# Shaping a nanobody against an AlpA family transcriptional regulator

The target is an AlpA family transcriptional regulator from Pseudomonadota: MHQFDKLPDSAFVRQAQLLGSVLPFSGTTLWRMVKEAKFPSPVKLGAGVTAWRVGTVRAWLREREASAQKVVVGVDS

The starting nanobody, numbered sequentially rather than by an antibody scheme, is: QVQLVESGGGMVQPGGSLRLSCAASGFTFSYINMHWVRRAPGKGPEWVSTIDNSGEETSYADSVEGRFTISRDNAKNTLYLQMNSLKPEDTALYYCAKEDYDGEKSTTGYWGQGTQVTVSS

Here is the predicted structure of the unmutated complex.
């Protein structure tokens, strides 16, 4: 069970807690997706802290999971 | 394409109220933090208020706190600014702004056309 799975929806997580275990992409990709409105923007909590609400990330993951059920992955290389 | 259309401005006496709206399209509104910015005659832009993508975190400039309330309806892709106890100093062109990013740094990179608010006796 991942630590993320134990958190309440009201909790906040920072970039390091998302990449590699929750999200399958690099920090560069994360911020490109944020810029392009393909991943939710973070909340600024003050004192330079930028974080995502866990419930928002979970909603995004559920939406991606639903989309994946409809898409047949093409030929692998 | 990103489109932001402000409405609800007008003329009002000191102490009056107005509610501004901003209709958004061309992006996933519910992912994006939004801002109100105003530009008074002969002055540069002044940040007014910010709301996060969920609507749960809000902030205000000192000059408007306690009088203005930012809100959003993500089902209708609409941002609001309720303005109460209006003062002549609130006279300005009010813009809604979509938050943008340069790397990890946020900016107010895209603005609508603005809606005029005039507070005078």
């Amino acid at each position: 069970m991942h630590q993320f799975d134990k958190l309440p929806d009201s909790a906040f997580v920072r970039q390091a807690q998302l990449l590699g275990s929750v999200l399958p992409f690099s920090g560069t990709t994360l911020w490109r997706m944020v810029k392009e409105a393909k991943f939710p923007s973070p909340v600024k909590l003050g004192a330079g802290v930028t974080a995502w609400r866990v419930g928002t990330v979970r909603a995004w993951l559920r939406e991606r999971e639903a989309s994946a059920q409809k898409v047949v992955v093409g030929v692998d290389s | 394409q990103v489109q932001l259309v402000e409405s609800g401005g007008g003329m009002v006496q000191p102490g009056g109220s107005l509610r501004l709206s901003c209709a958004a399209s061309g992006f996933t509104f519910s992912y994006i933090n939004m801002h109100w910015v105003r530009r008074a005659p002969g002055k540069g832009p002044e940040w007014v208020s910010t709301i996060d993508n969920s609507g749960e975190e809000t902030s205000y400039a000192d000059s408007v706190e306690g009088r203005f309330t930012i809100s959003r309806d993500n089902a209708k892709n609409t941002l609001y600014l309720q303005m109460n106890s209006l003062k002549p100093e609130d006279t300005a062109l009010y813009y809604c702004a979509k938050e943008d990013y340069d790397g990890e740094k946020s900016t107010t990179g895209y603005w609508g056309q603005g809606t005029q608010v005039t507070v005078s006796s």

All structures and outcomes here are computed predictions, not experimental measurements.

## The three CDR loops

Which binds more strongly, the starting design or a variant with N53D in CDR2 and E104D in CDR3?

The starting design, our first baseline, is predicted to bind far more strongly. Its N53 hydrogen-bonds to the backbone of target S41, and its E104 rests against target W31. The variant cannot be placed reliably on the target. Aspartate lacks asparagine's hydrogen-bond donor and is shorter than glutamate, so either mutation could contribute.

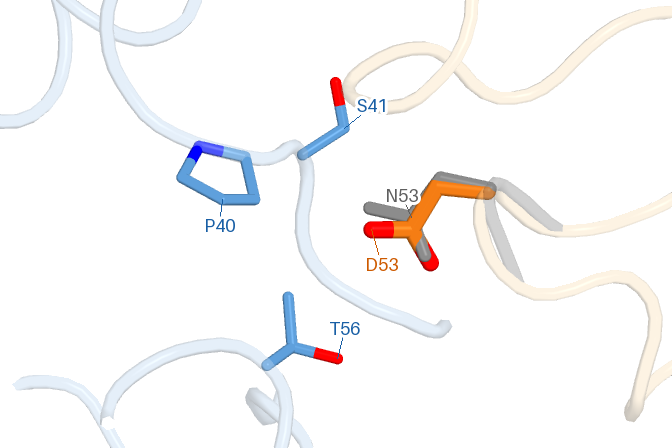
N53D near target P40, S41 and T56, with the variant laid onto the earlier design's pose, the old side chain gray, the new one orange and target residues blue. The close-ups each come from a single predicted structure, whose polar contacts are dashed; the text follows the consensus of the predictions, so the two can differ.

Could S54G in CDR2 with G103R in CDR3 give the binder a tighter hold?

No, the predicted hold is looser. In the baseline, binder S54 only grazes target R53, as binder G103 does target W31. The variant has no dependable binding geometry, and such faint contacts do not explain why.

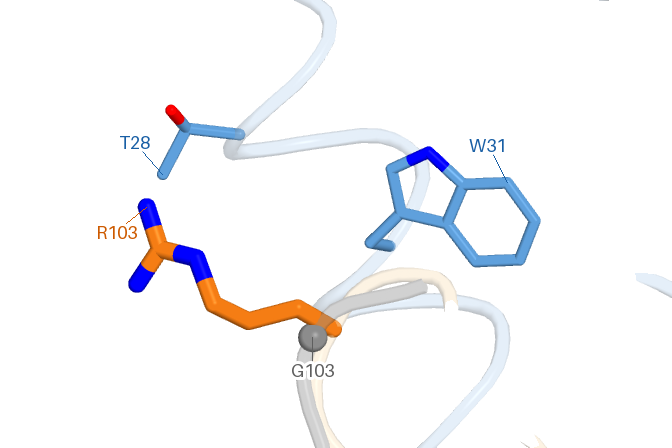
G103R beside target T28 and W31.

Would I regret ordering E104V with S106E, both in CDR3?

Probably, as predicted binding gets much worse. Binder E104 lies against target W31 and binder S106 hydrogen-bonds to target K44, but the variant finds no convincing placement. A glutamate near a lysine might suggest a salt bridge, yet no benefit emerges from this pair of mutations.

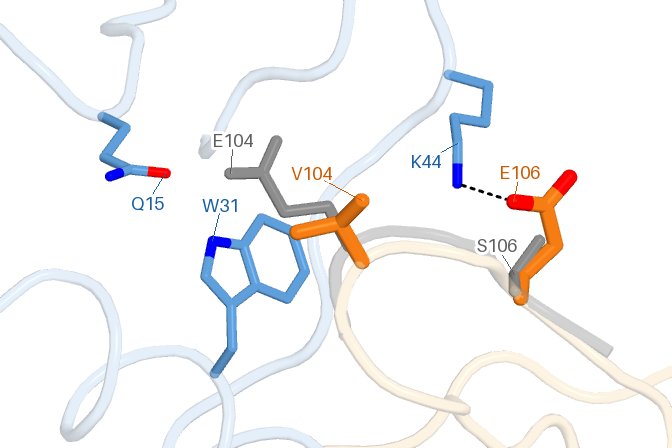
E104V and S106E with target Q15, W31 and K44.

How does Y31I with N33T, both in CDR1, rank against the baseline?

The baseline is expected to bind far more strongly. Binder Y31 nestles among target A37, K38, F39, P40 and W60 while its backbone hydrogen-bonds with target S41, and binder N33 bonds to the backbone of target P42. The variant's position is uncertain. Losing the broad ring, the amide or both may undo this close fit.

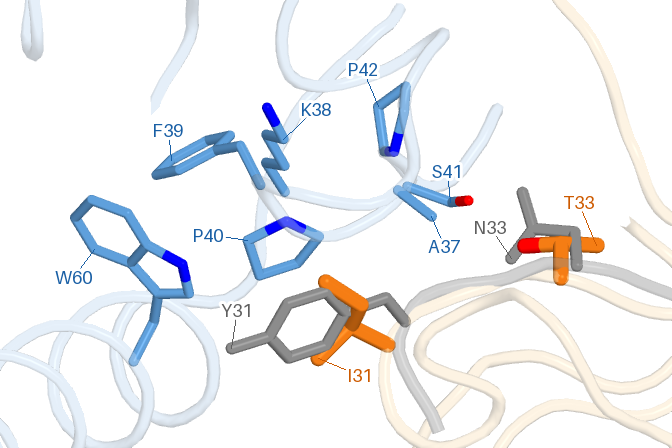
Y31I and N33T with target residues A37 through P42 and W60.

## Around target V43, R53 and W31

Might E57L in CDR2 tighten the binder's grip?

Yes, the modelled grip is tighter. Binder E57 touches target V43 and forms a salt bridge with target R53. Leucine gives up the charge pairing but lies against both residues and also reaches target F12, so covering this largely nonpolar patch seems worth more than the bridge. E57L joins the baseline.

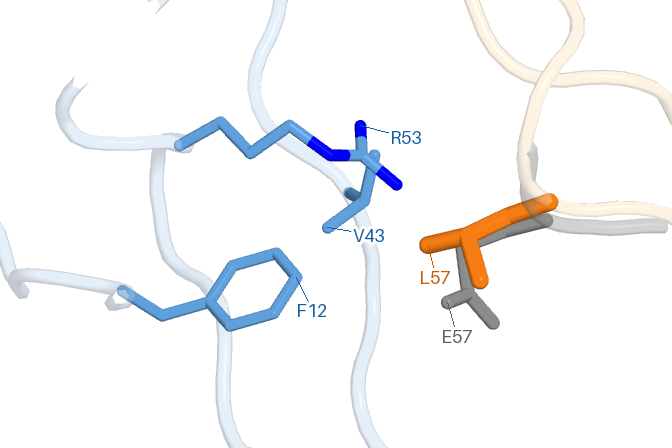
E57L with target F12, V43 and R53.

Is G103I in CDR3 a mutation I would regret ordering?

Probably, since computed binding is far weaker. Binder G103 merely brushes target W31, and with isoleucine no trustworthy complex emerges. Glycine permits backbone shapes that a branched side chain resists, and the loop may need one of them.

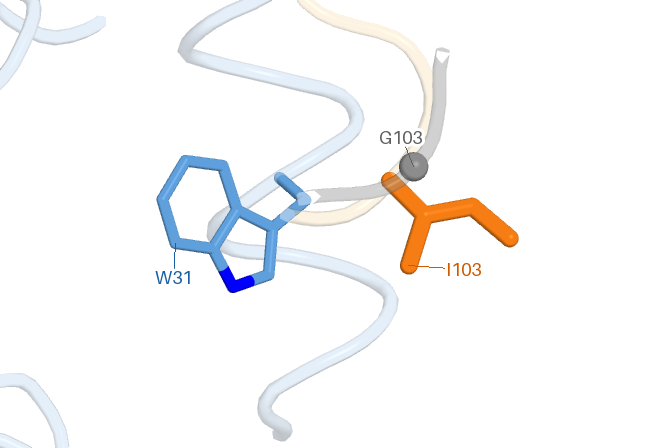
G103I next to target W31.

Which holds the target more strongly, the baseline or D52N in CDR2?

The baseline does, by prediction. Its D52 contacts target V43 and forms a salt bridge with target R53. Asparagine, almost the same size but neutral, keeps the first contact and loses the second, which suggests that the charge matters here.

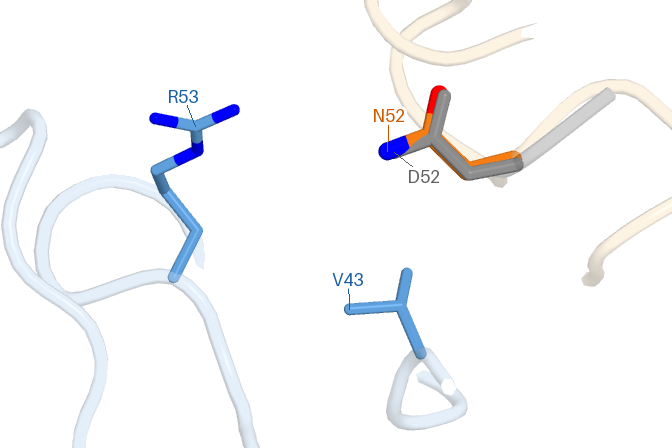
D52N with target V43 and R53.

Could N33V in CDR1 produce a firmer hold?

No, the hold is predicted to be much looser. Binder N33 hydrogen-bonds to the backbone of target P42, whereas valine only skims target S41, P42 and V43. A nonpolar side chain cannot replace that bond, which probably accounts for the loss.

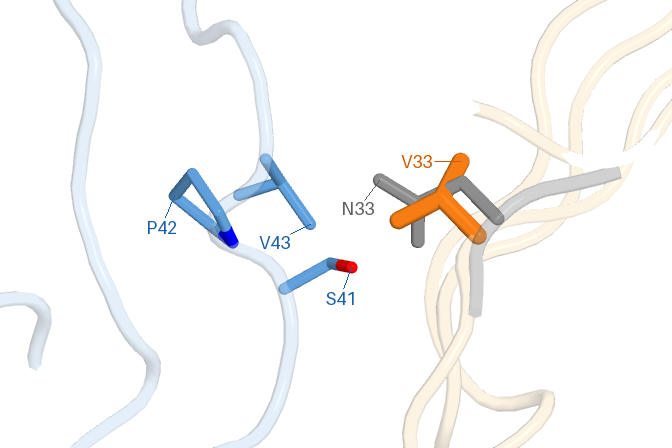
N33V beside target S41, P42 and V43.

Would I be sorry to order the CDR3 mutation E104D alone?

Probably, because predicted binding gets worse. Both side chains lean on target W31, so the contacts do not explain the drop, though glutamate's extra reach may give a better fit. The loss is smaller than in the first trial, hinting that N53D added harm there, although the baselines differ.

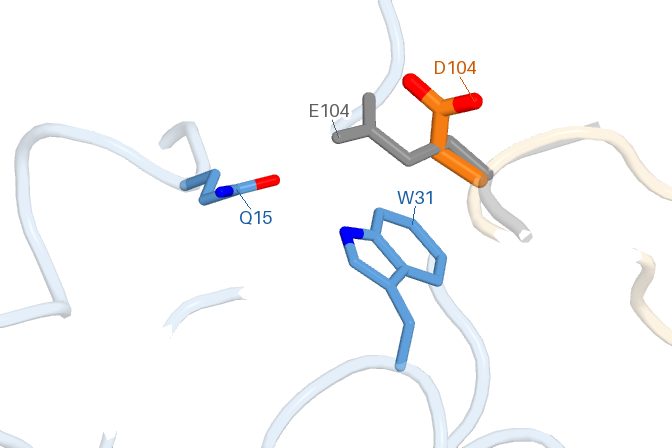
E104D with target Q15 and W31.

Between G103N in CDR3 and the baseline, which binds more strongly?

The baseline has the stronger predicted binding. Asparagine, like glycine, makes only glancing contact with target W31. With that contact unchanged, the cost may again lie in the shape of the loop.

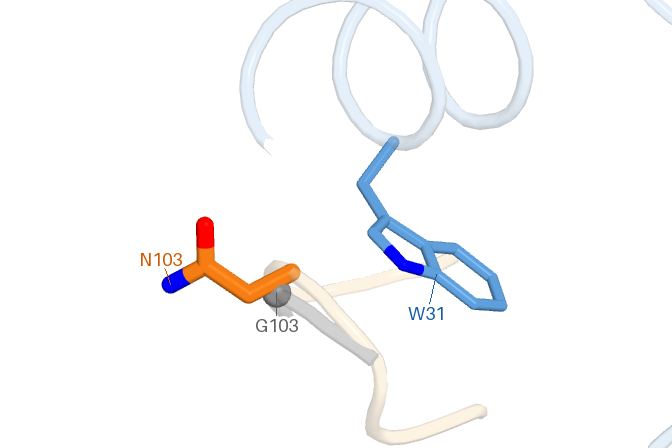
G103N next to target W31.

Can S54D in CDR2 strengthen the hold on the target?

No, the computed hold is weaker. In the current baseline, binder S54 hydrogen-bonds to target R53. Aspartate makes a salt bridge there and a hydrogen bond to target T56, but over in CDR3, binder Y101 loses contact with target S41. The local gain may come at the expense of the wider fit.

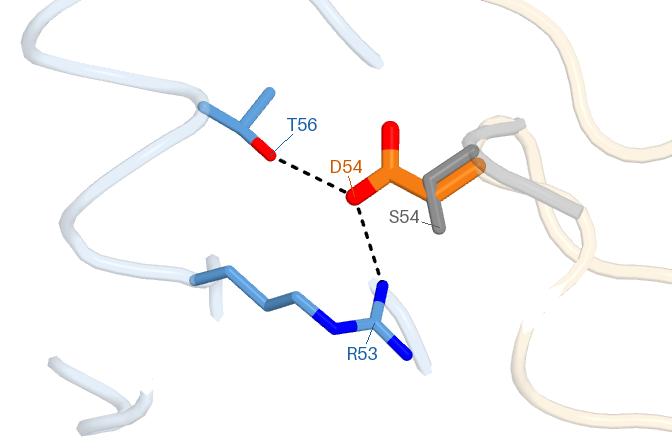
S54D with target R53 and T56.

Is D52L in CDR2 an order I would regret?

Probably, as modelled binding falls sharply. Binder D52 touches target V43 and pairs with target R53, while the leucine variant settles into no reliable arrangement. Both replacements tried here remove the charge, and leucine's nonpolar bulk may explain why it fares worse than asparagine.

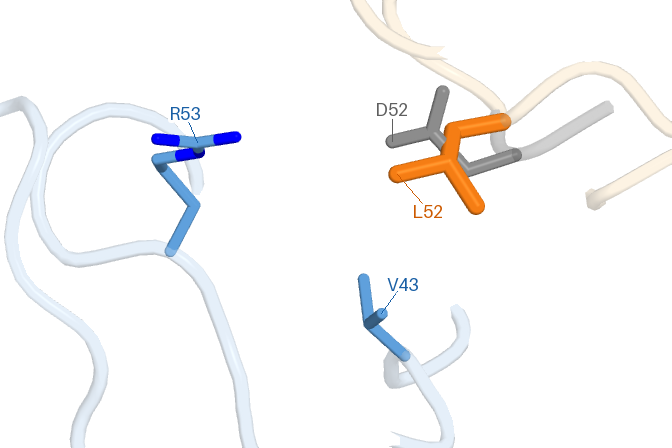
D52L with target V43 and R53.

Where does G103L in CDR3 rank against the baseline?

It ranks far lower in predicted binding. Leucine still hardly meets target W31, while binder Y101 loses both its backbone hydrogen bond to target K35 and its contact with target S41. This fits the idea that a side chain at binder position 103 disturbs the surrounding loop.

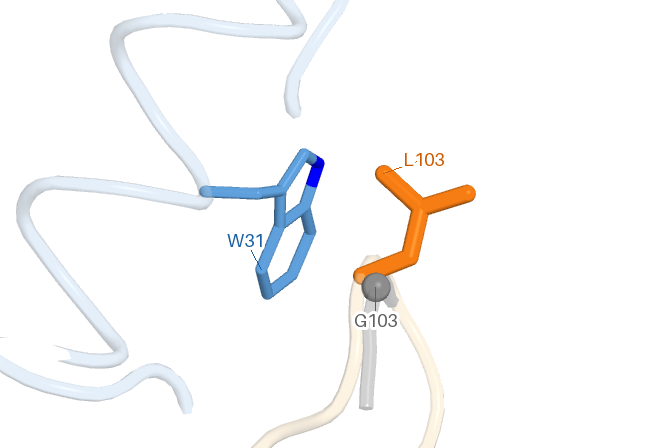
G103L next to target W31.

## Around target T50, E63 and K35

Could E56I in CDR2 with Y101W in CDR3 give a tighter hold?

Yes, the predicted hold is tighter. Binder E56 forms a salt bridge with target R53, and isoleucine rests against that arginine instead. Binder Y101 contacts target W31, V34, S41 and P42. Tryptophan keeps all but S41 in this model and extends to target K44 and T50.

The backbone hydrogen bond from binder position 101 to target K35 disappears, as does binder D100's salt bridge to that lysine. Broader nonpolar contact plausibly outweighs these losses, but the trial cannot credit either mutation alone. Both enter the baseline.

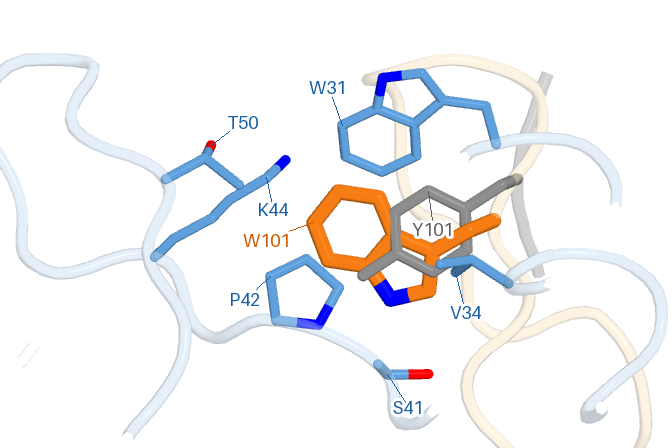
Y101W among target W31, V34, S41, P42, K44 and T50.

Would I regret ordering S30R in CDR1?

No, it improves predicted binding. Binder S30 has no lasting contact with the target, whereas the long, positively charged arginine forms a salt bridge with target E63. The gain likely comes from adding an interaction where there is none to sacrifice. S30R is carried into the baseline.

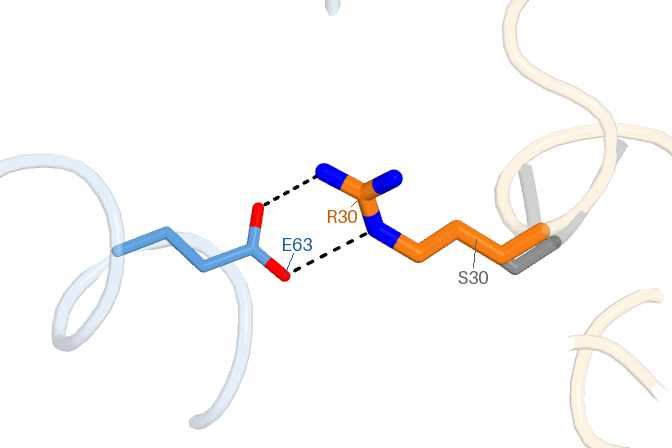
S30R with target E63.

Which binds more strongly, D102E in CDR3 or the baseline?

Neither, as they look about equivalent in the predictions. Binder D102 forms a salt bridge with target K35, and glutamate preserves it while also lying along the lysine. The charge seems to matter more than the length, and the baseline keeps D102.

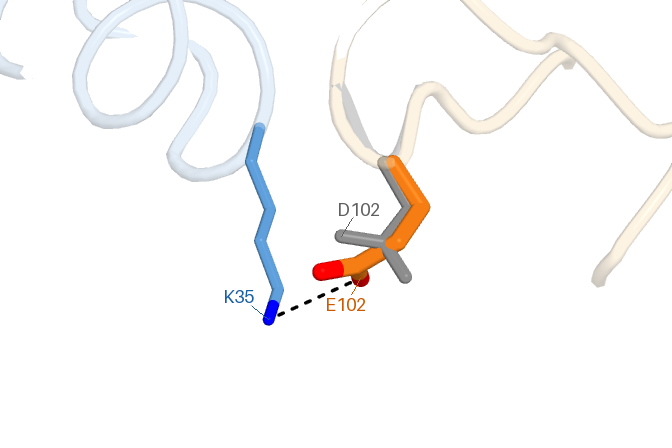
D102E with target K35.

## The whole interface

Which design comes out best?

The best carries S30R, E56I, E57L and Y101W, has a confidently modelled interface, and is predicted to bind far better than the start. Its sequence is: QVQLVESGGGMVQPGGSLRLSCAASGFTFRYINMHWVRRAPGKGPEWVSTIDNSGILTSYADSVEGRFTISRDNAKNTLYLQMNSLKPEDTALYYCAKEDWDGEKSTTGYWGQGTQVTVSS

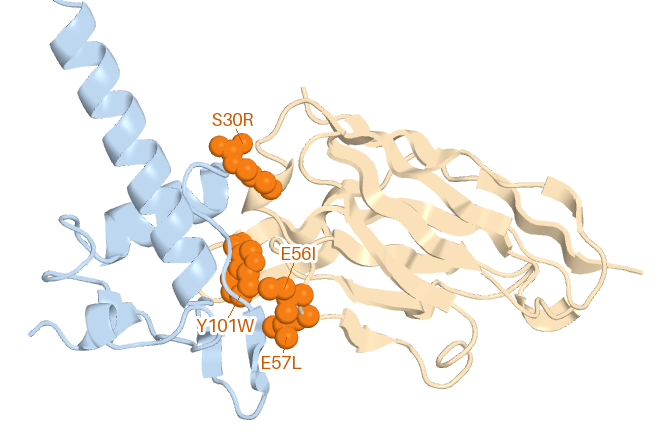
The final complex, with the target pale blue, the binder pale orange and side chains that differ from the start as orange spheres.

What does this target want from a binder?

In CDR1, the predictions favor an aromatic Y31 against target A37 through P40 and W60, with a positive R30 beside it. In the final model both reach target E63. The amides of binder N33 and N53 suit the target backbone at P42 and S41, respectively. The evidence for Y31 and N53 rests on their contacts and on paired mutations.

In CDR2, they favor a nonpolar L57 over target F12 and V43 and a small S54. They also prefer an acidic D52, although its contacts are not evident in the final model. Binder I56 against target R53 is favored as a pair with CDR3's large aromatic W101, which spans target W31, V34, S41, P42, K44 and T50. Elsewhere in CDR3, either acid serves at 102 opposite target K35, glycine is preferred at 103, and glutamate at 104.

The predictions argue against replacing binder G103, shortening E104, neutralizing D52 or stripping the amide from N33. They also caution against judging a mutation by salt bridges alone: S30R gains one and helps, S54D gains one and hurts, and E57L improves predicted binding while giving one up.